Scientist: The target is the bacterial sulfur carrier protein ThiS: MTTRLDSPLPQSPALDGEREIRLNGAPHRIPPSVGTLLQLVESVGCDPRAVAVEVNGAIVRRANLALTAVGAGDSVEIVRFVQGG

The starting nanobody, numbered sequentially, is: EVQLVESGGGLVQPGGSLRLSCAASGFTFSNYYDAWFRQAPGKEREGVSGINSYDGSTYYADSVKGRFTISSDNAKNTVYLQMNSLRPEDTAVYYCARFELEDVDGELVPDSLYWGKGTLVTVSS

Here is the predicted structure of the unmutated complex.
């Protein structure tokens, strides 16, 4: 197996308690303080009232964001609900 | 079962026009926001335009303002995207999406999201 040194982001060892996910198609590291999808949404500066969230291809309803754990290797899509004005 | 079906994509020369349609069926929410997204090869999916079912307010990405118009026909449960003055940069698969909204203390907020299969628009000479 050959690893390219010029990959888009170098993969360093996870910091203590840190996990890696795919967020909107890119690698994203999350600290141990981010355990739920709600916390993830807030941690990236998004308003939870203005987004829809998919995990591994499945929609997670708004009421379930605080109840859904985010784990290493998850593929998360945060889709902004964009309004005029 | 809920379904969104896009149509109207195709090949058009720069400066031309196309009209996309998105027919919705099986949905039960009374408050929703319909939007068009697009994804060009090798790029991230991006929001293009949206329309609120309740008050008809609209949104347009800066790259399409003045050229694209979103509208709806609630009797047919169909949303449209009229695309004028098309450019090669508009080439993408266009997706219809519906955000289902719930009322939380007088504010409508997204609860869930559904996607259509997409329709290809190619703008090329």
């Amino acid at each position: 197996m050959t690893t390219r040194l010029d990959s888009p982001l170098p993969q360093s060892p996870a910091l203590d308690g840190e996990r890696e996910i795919r967020l909107n198609g890119a690698p994203h590291r999350i600290p141990p303080s981010v355990g739920t999808l709600l916390q993830l949404v807030e941690s990236v500066g998004c308003d939870p009232r203005a987004v829809a969230v998919e995990v591994n291809g499945a929609i997670v309803r708004r009421a379930n964001l605080a109840l859904t754990a985010v784990g290493a290797g998850d593929s998360v899509e945060i889709v902004r609900f964009v309004q005029g004005g | 079962e809920v379904q969104l079906v896009e149509s109207g994509g195709g090949l058009v020369q720069p400066g031309g026009s196309l009209r996309l349609s998105c027919a919705a069926s099986g949905f039960t929410f009374s408050n929703y926001y319909d939007a068009w997204f697009r994804q060009a090869p090798g790029k991230e999916r991006e929001g293009v335009s949206g329309i609120n079912s309740y008050d008809g307010s609209t949104y347009y990405a800066d790259s399409v303002k003045g050229r694209f118009t979103i509208s709806s026909d609630n009797a047919k449960n169909t949303v449209y995207l009229q695309m004028n003055s098309l450019r090669p940069e508009d080439t993408a698969v266009y997706y219809c999406a519906r955000f289902e909204l719930e009322d939380v203390d007088g504010e409508l907020v997204p609860d869930s999201l559904y996607w259509g299969k997409g329709t290809l628009v190619t703008v090329s000479s």

Colleague: All structures and effects here come from computation, not from experiment.

Scientist: What is your verdict on T58R in the binder: a help, a hindrance, or neither?

Colleague: Neither, by the prediction. This CDR2 position makes no lasting contact with ThiS as threonine or arginine. The binder's F99 loses its contact with target R80, at no apparent cost. The starting design remains the template.

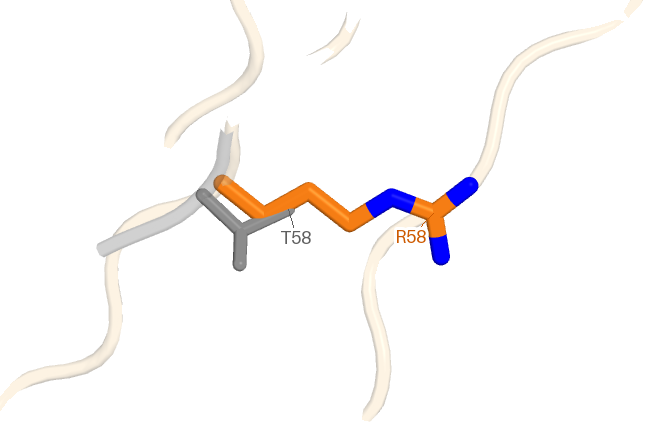
T58R, with the old side chain gray and the new one orange; target residues, blue in these close-ups, are too distant to appear. Throughout, dashed lines are the polar contacts of just the one model drawn; only those that persist from model to model count as bonds in the text.

Scientist: How does L101S+P110R alter the interaction?

Colleague: The predicted interaction is greatly diminished. In the template's CDR3, L101 lies against target F81, and P110 against target A50, V51 and F81. The variant has no reliable pose. Putting polar side chains on this hydrophobic patch is the likely trouble, though I cannot separate the replacements.

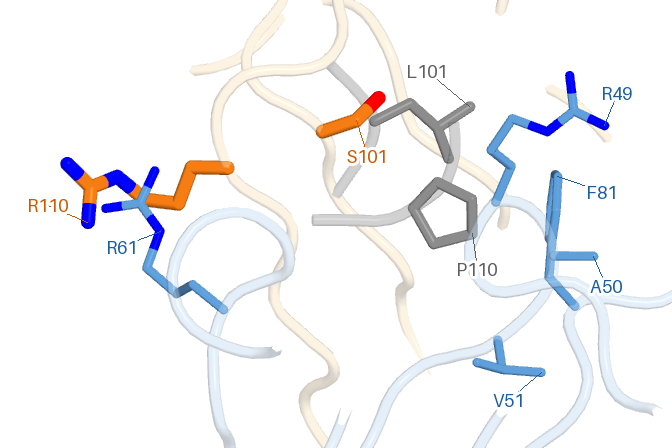
L101S+P110R laid onto the template's pose, near target R49, A50, V51, R61 and F81.

Scientist: What is the consequence of F99L+L101M?

Colleague: Decline, as modelled. The binder's F99, in CDR3, spans target A52, V79, R80 and F81, and L101 also meets F81. This variant cannot be placed with confidence. Both new residues are hydrophobic, so shape probably matters too, but either could be responsible.

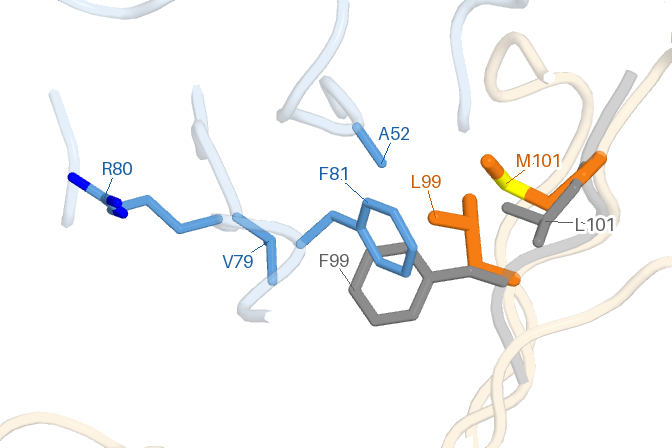
F99L+L101M laid onto the template's pose, beside target A52, V79, R80 and F81.

Scientist: Is L108M a neutral change?

Colleague: Yes, it is predicted to be neutral. Leucine and methionine alike only graze target F81 from this CDR3 position. The binder's P110 picks up a contact with target R49, without a clear benefit, so the template stays.

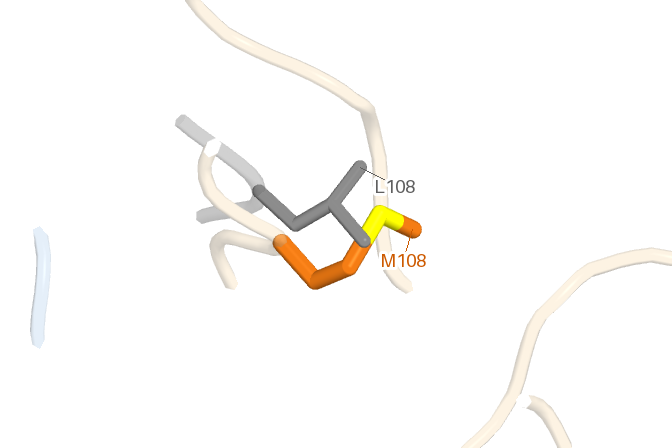
L108M, with no target residue near enough to be drawn.

Scientist: Would you call L113I a help, a hindrance, or neither?

Colleague: A predicted help, and it becomes the template. Leucine at this CDR3 position rests on target A52 and V79; isoleucine keeps those and also reaches E54. Elsewhere, the binder's E100 gains a salt bridge with target R61, P110 meets target R49, and D111 gains a hydrogen bond to the backbone of target R62. Branching closer to the backbone may seat the loop better against the target's strands.

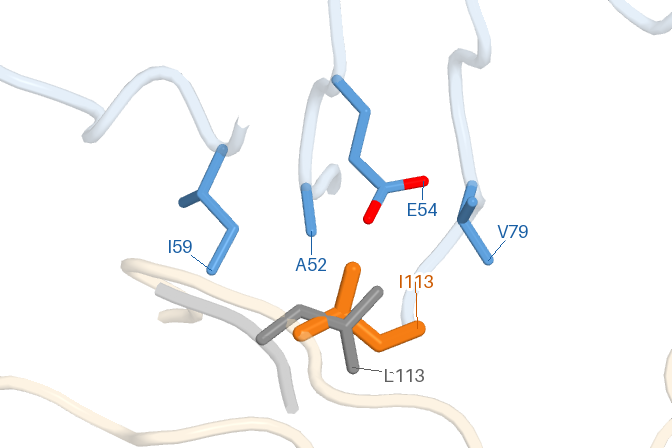
L113I among target A52, E54, I59 and V79.

Scientist: What does S112W do to the interaction?

Colleague: It diminishes it in the model. The binder's S112, in CDR3, hydrogen-bonds to target R61, whereas tryptophan lies against I59 and R61. Its neighbors shift: I113 trades target E54 for I59, and Y114 loses I59. The binder's E44 newly touches target N24. I suspect the large ring crowds the loop out of its fit.

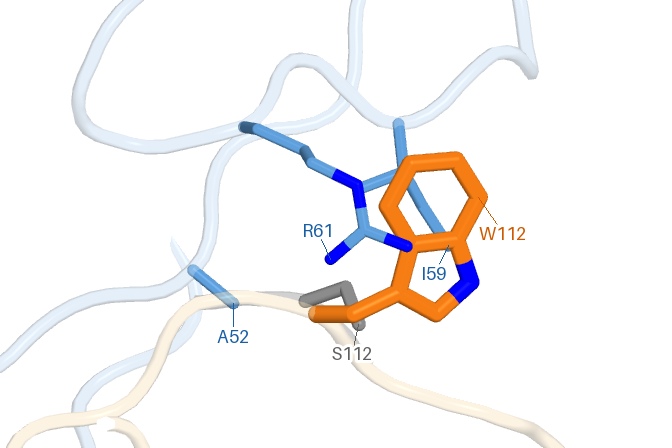
S112W beside target A52, I59 and R61.

Scientist: Can you sum up D111K?

Colleague: Decline, and a steep one in the prediction. The binder's D111 forms a salt bridge with target R61 and a hydrogen bond to the R62 backbone. Lysine merely brushes target I59 and R61, and the whole pose shifts. The binder's E100 loses its bridge to R61 and Y33 its bond to the target V82 backbone, while Q39 and E44 find target G25 and N24 instead. A positive charge facing these arginines is probably repelled.

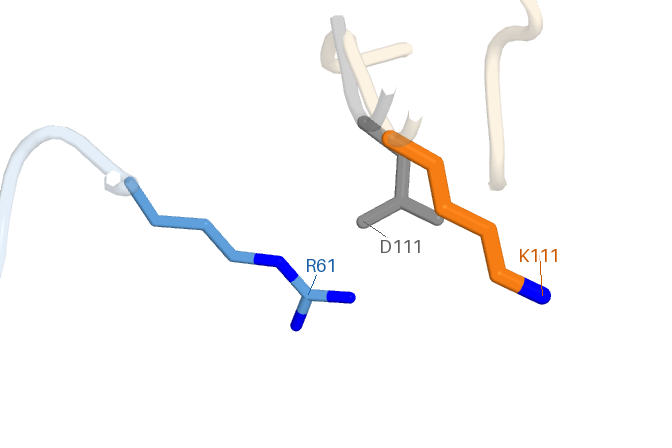
D111K near target R61, with the old binder laid onto the new pose.

Scientist: Is Y54H+E102Y neutral for binding?

Colleague: No, it is predicted to be detrimental. The binder's position 54, in CDR2, has no stable contact either way. In CDR3, E102 has a salt bridge with target R62, and tyrosine puts nothing lasting in its place. That lost charge pair is the likelier cause, though this variant alone cannot establish it.

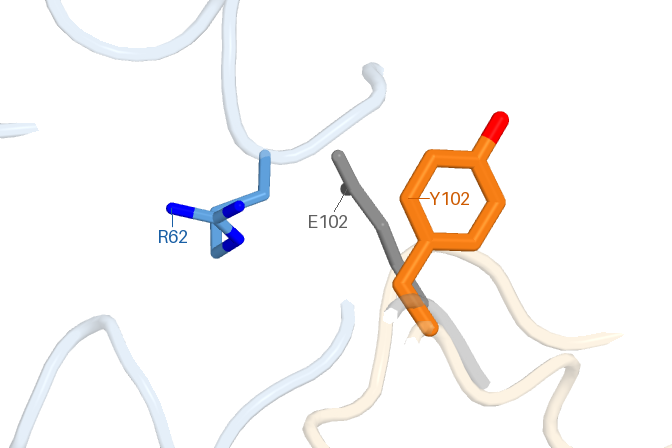
E102Y near target R62.

Scientist: And your verdict on S112A?

Colleague: A help, according to the model, so it joins L113I in the template. Alanine gives up serine's hydrogen bond to target R61 and nestles against I59, while the binder's Y59 loses touch with target Q83. Tryptophan also reaches target I59 but fares worse, so this spot seems to suit a small nonpolar side chain.

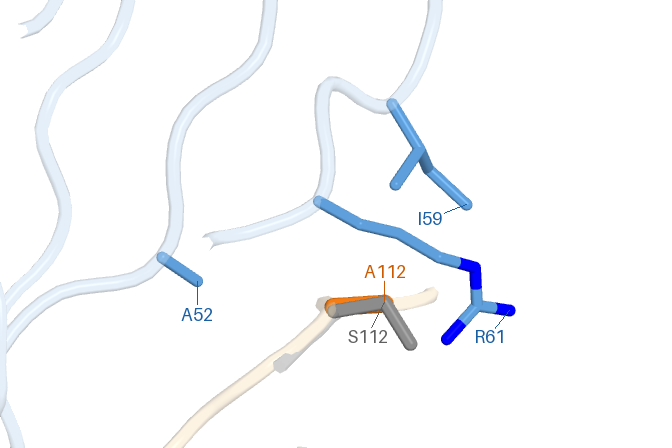
S112A with target A52, I59 and R61.

Scientist: How does D111V+A112Y change the interaction?

Colleague: It is expected to be much weaker. Valine contacts target R62 and bonds to it backbone to backbone, but cannot make aspartate's salt bridge with R61. Tyrosine covers target I59 and R61, where alanine meets only I59. The binder's E102 loses its bridge to target R62, P110 loses target V51, and I113 again trades target E54 for I59. Lost charge and added bulk may both contribute.

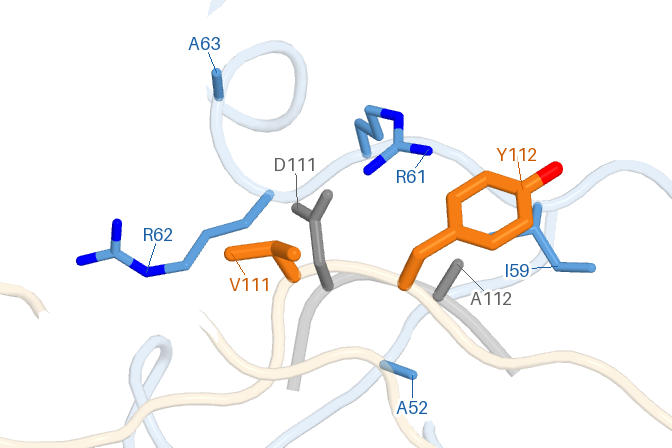
D111V+A112Y among target A52, I59, R61, R62 and A63.

Scientist: What is your word for L101F?

Colleague: Decline, in predicted binding. Both side chains sit against target F81, so the ring finds no new partner, and the binder's I113 loses target E54. Leucine may simply fit the space better, but the contacts explain little here.

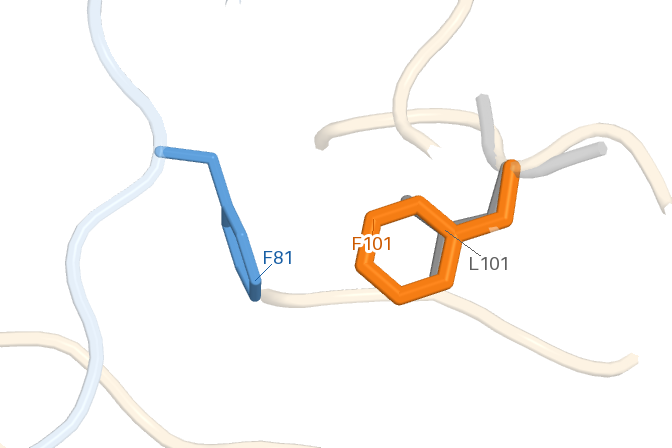
L101F next to target F81.

Scientist: Is P110M neutral?

Colleague: No, it is computed to be severely detrimental. Methionine keeps proline's contacts with target A50, V51 and F81, and adds a backbone-to-backbone hydrogen bond with R49. The binder's V109 gains target R62, but L101 comes away from target F81. Proline restricts the backbone, so it may hold CDR3 in a shape that a flexible methionine cannot maintain.

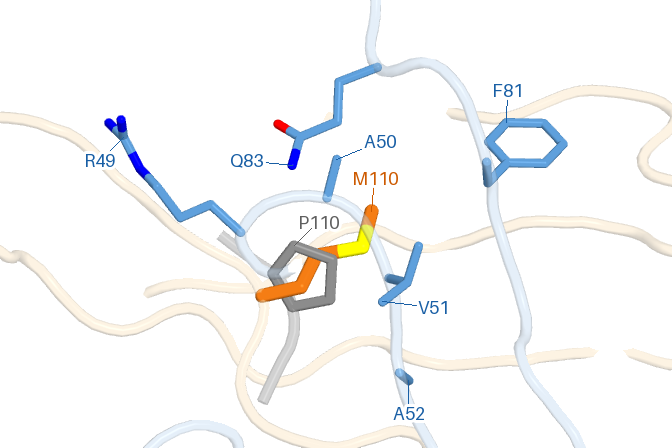
P110M with target R49, A50, V51, A52, F81 and Q83.

Scientist: Does Y33Q+Y59L help, hinder, or do neither?

Colleague: It helps in the prediction, and both replacements enter the template. In CDR1, Y33 touches target F81 and hydrogen-bonds to the V82 backbone; glutamine does both and also lies against V82. In CDR2, the binder's position 59 moves from target V82 as tyrosine to Q83 as leucine. Smaller side chains may accommodate the target's C-terminal tail better, though this pair does not show which matters.

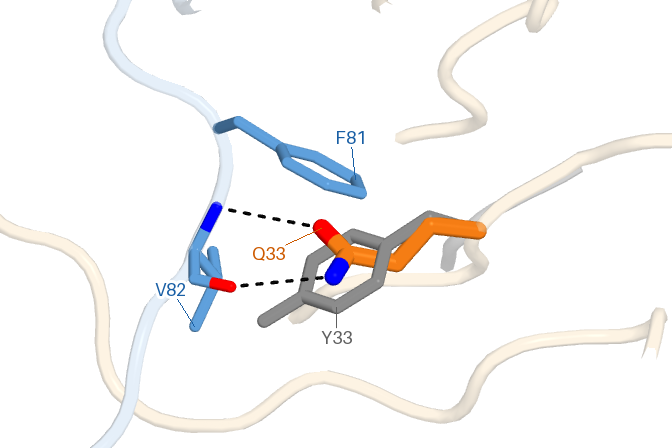
Y33Q beside target F81 and V82.

Scientist: How does V109I affect the interaction?

Colleague: It leaves the modelled interaction essentially unaltered. Valine at this CDR3 position leans on target R49, and isoleucine reaches R62 as well. Extra contact with a flexible arginine apparently adds little, and the template keeps valine.

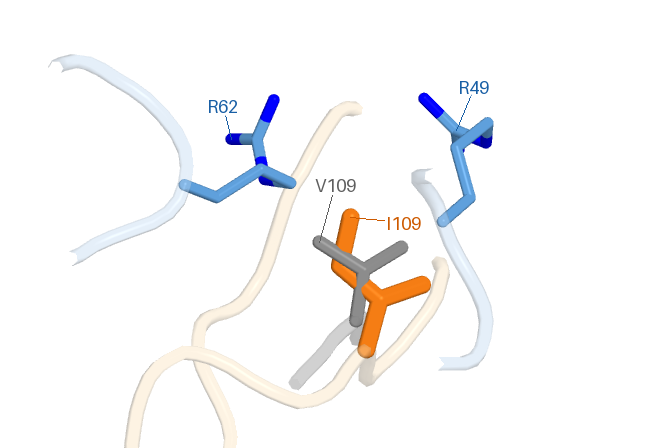
V109I with target R49 and R62.

Scientist: What is the effect of Y54H alone?

Colleague: None, as predicted. The binder's tyrosine only skims target F81, and histidine has no persistent contact, so the template stays. This points to E102Y as the cost in the earlier pair, although the template has changed since.

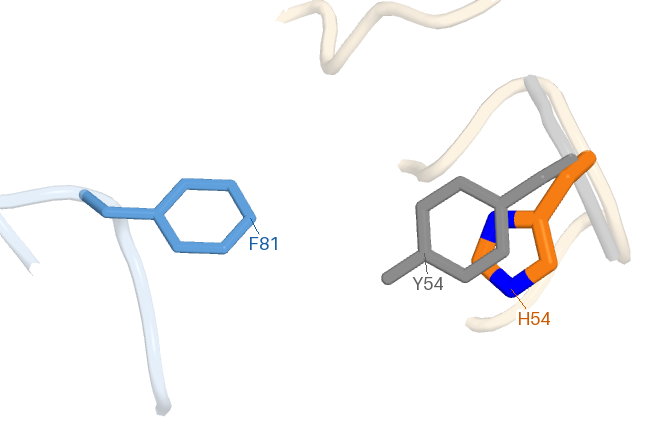
Y54H near target F81.

Scientist: Is P110M neutral on the present template?

Colleague: No, the prediction is again far worse. Proline contacts target R49, A50, V51 and F81. Methionine keeps the backbone bond to R49 seen before and extends to A52 alongside A50, V51 and F81, while the binder's A112 loses target I59. Such well-preserved contacts hardly explain so large a drop, which fits the idea that proline shapes the loop.

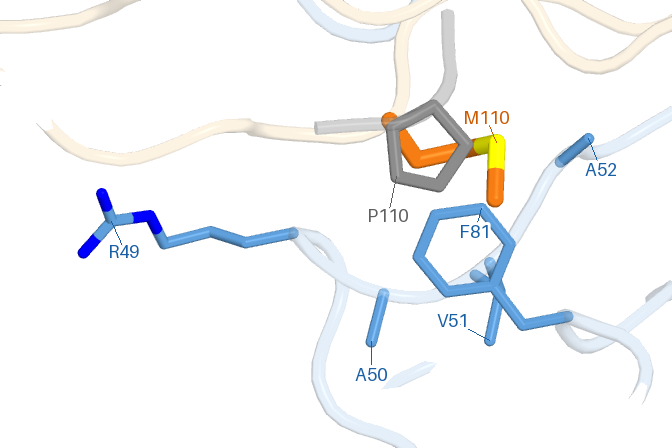
P110M on the later template, with target R49, A50, V51, A52 and F81.

Scientist: What is your verdict on reverting with Q33Y?

Colleague: A predicted hindrance. Tyrosine retains target F81 and the hydrogen bond to the V82 backbone, but rests on Q83 instead of V82. The binder's framework residue F37 also loses target V82, and F99 loses target R80. So glutamine matters in its own right, at least alongside the binder's L59, perhaps by letting the tail settle closer.

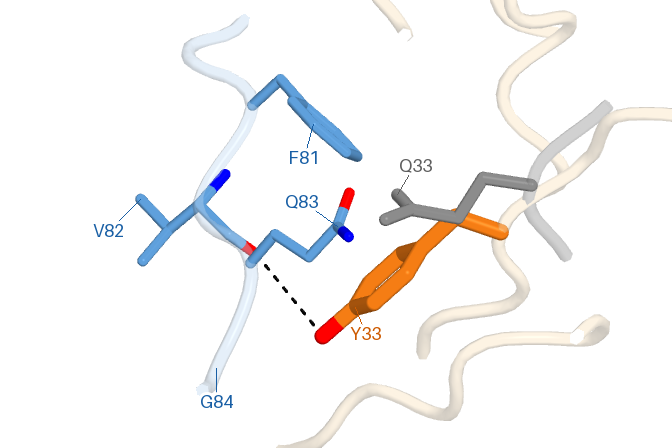
Q33Y beside target F81, V82, Q83 and G84.

Scientist: And how does Q33Y+D111V alter the interaction?

Colleague: It is sharply diminished in the model, with no dependable pose from which to read contacts. The variant gives up the glutamine against target F81 and V82, and the aspartate that pairs with target R61. Q33Y alone does less harm, so losing the aspartate appears to add substantial damage.

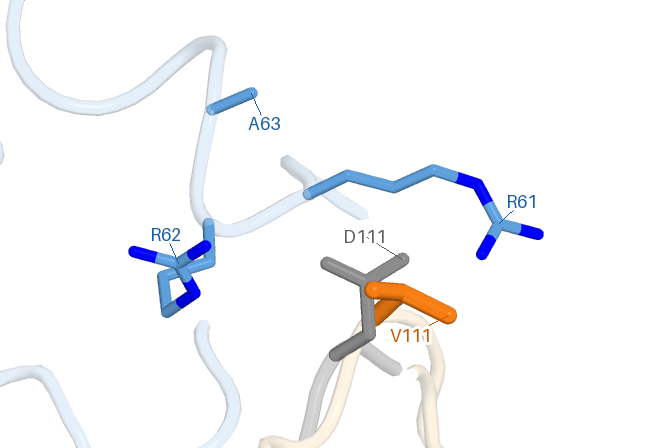
D111V laid onto the template's pose, near target R61, R62 and A63.

Scientist: Which design comes out best overall?

Colleague: The template carrying Y33Q+Y59L+S112A+L113I. It is predicted to bind far better than the starting design, with a confidently modelled interface.

Its sequence is: EVQLVESGGGLVQPGGSLRLSCAASGFTFSNYQDAWFRQAPGKEREGVSGINSYDGSTLYADSVKGRFTISSDNAKNTVYLQMNSLRPEDTAVYYCARFELEDVDGELVPDAIYWGKGTLVTVSS

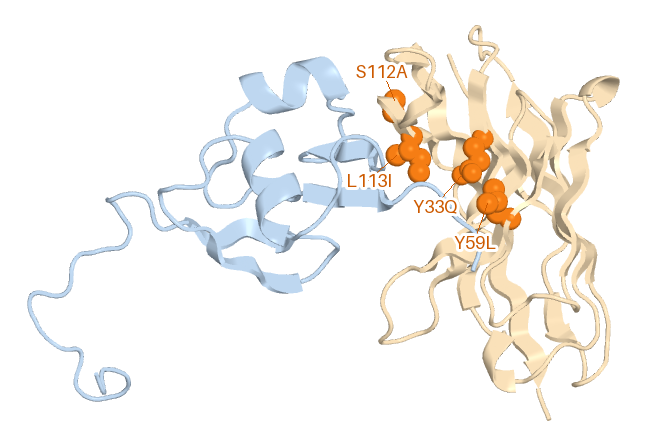
The final complex, with ThiS pale blue, the binder pale orange and the side chains that differ from the start as orange spheres.

Scientist: What does this target want from a binder?

Colleague: The predictions favor a well-fitted hydrophobic surface over target A50, V51, A52, V79 and F81. The binder supplies it mainly from CDR3, with aromatic F99, leucine at 101, proline at 110 and isoleucine at 113, supported by framework F37 and W115. A small alanine at 112 suits target I59.

They also favor acidic partners for the target's arginines: the binder's D111 and E100 for R61, E102 for R62, and E107 for R49, though E100 and E107 are never varied. At the target's tail, the binder's Q33 combines close contact with a hydrogen bond to the V82 backbone. Its companion L59 meets target Q83, but its separate contribution is unknown.

On the binder, the replacements tried at 54, 58, 108 and 109 make little predicted difference alone. The predictions argue against losing the proline at 110, removing or reversing the charge at 111, and placing aromatic bulk at 33, 101 or 112, even where the new side chain touches more of the target.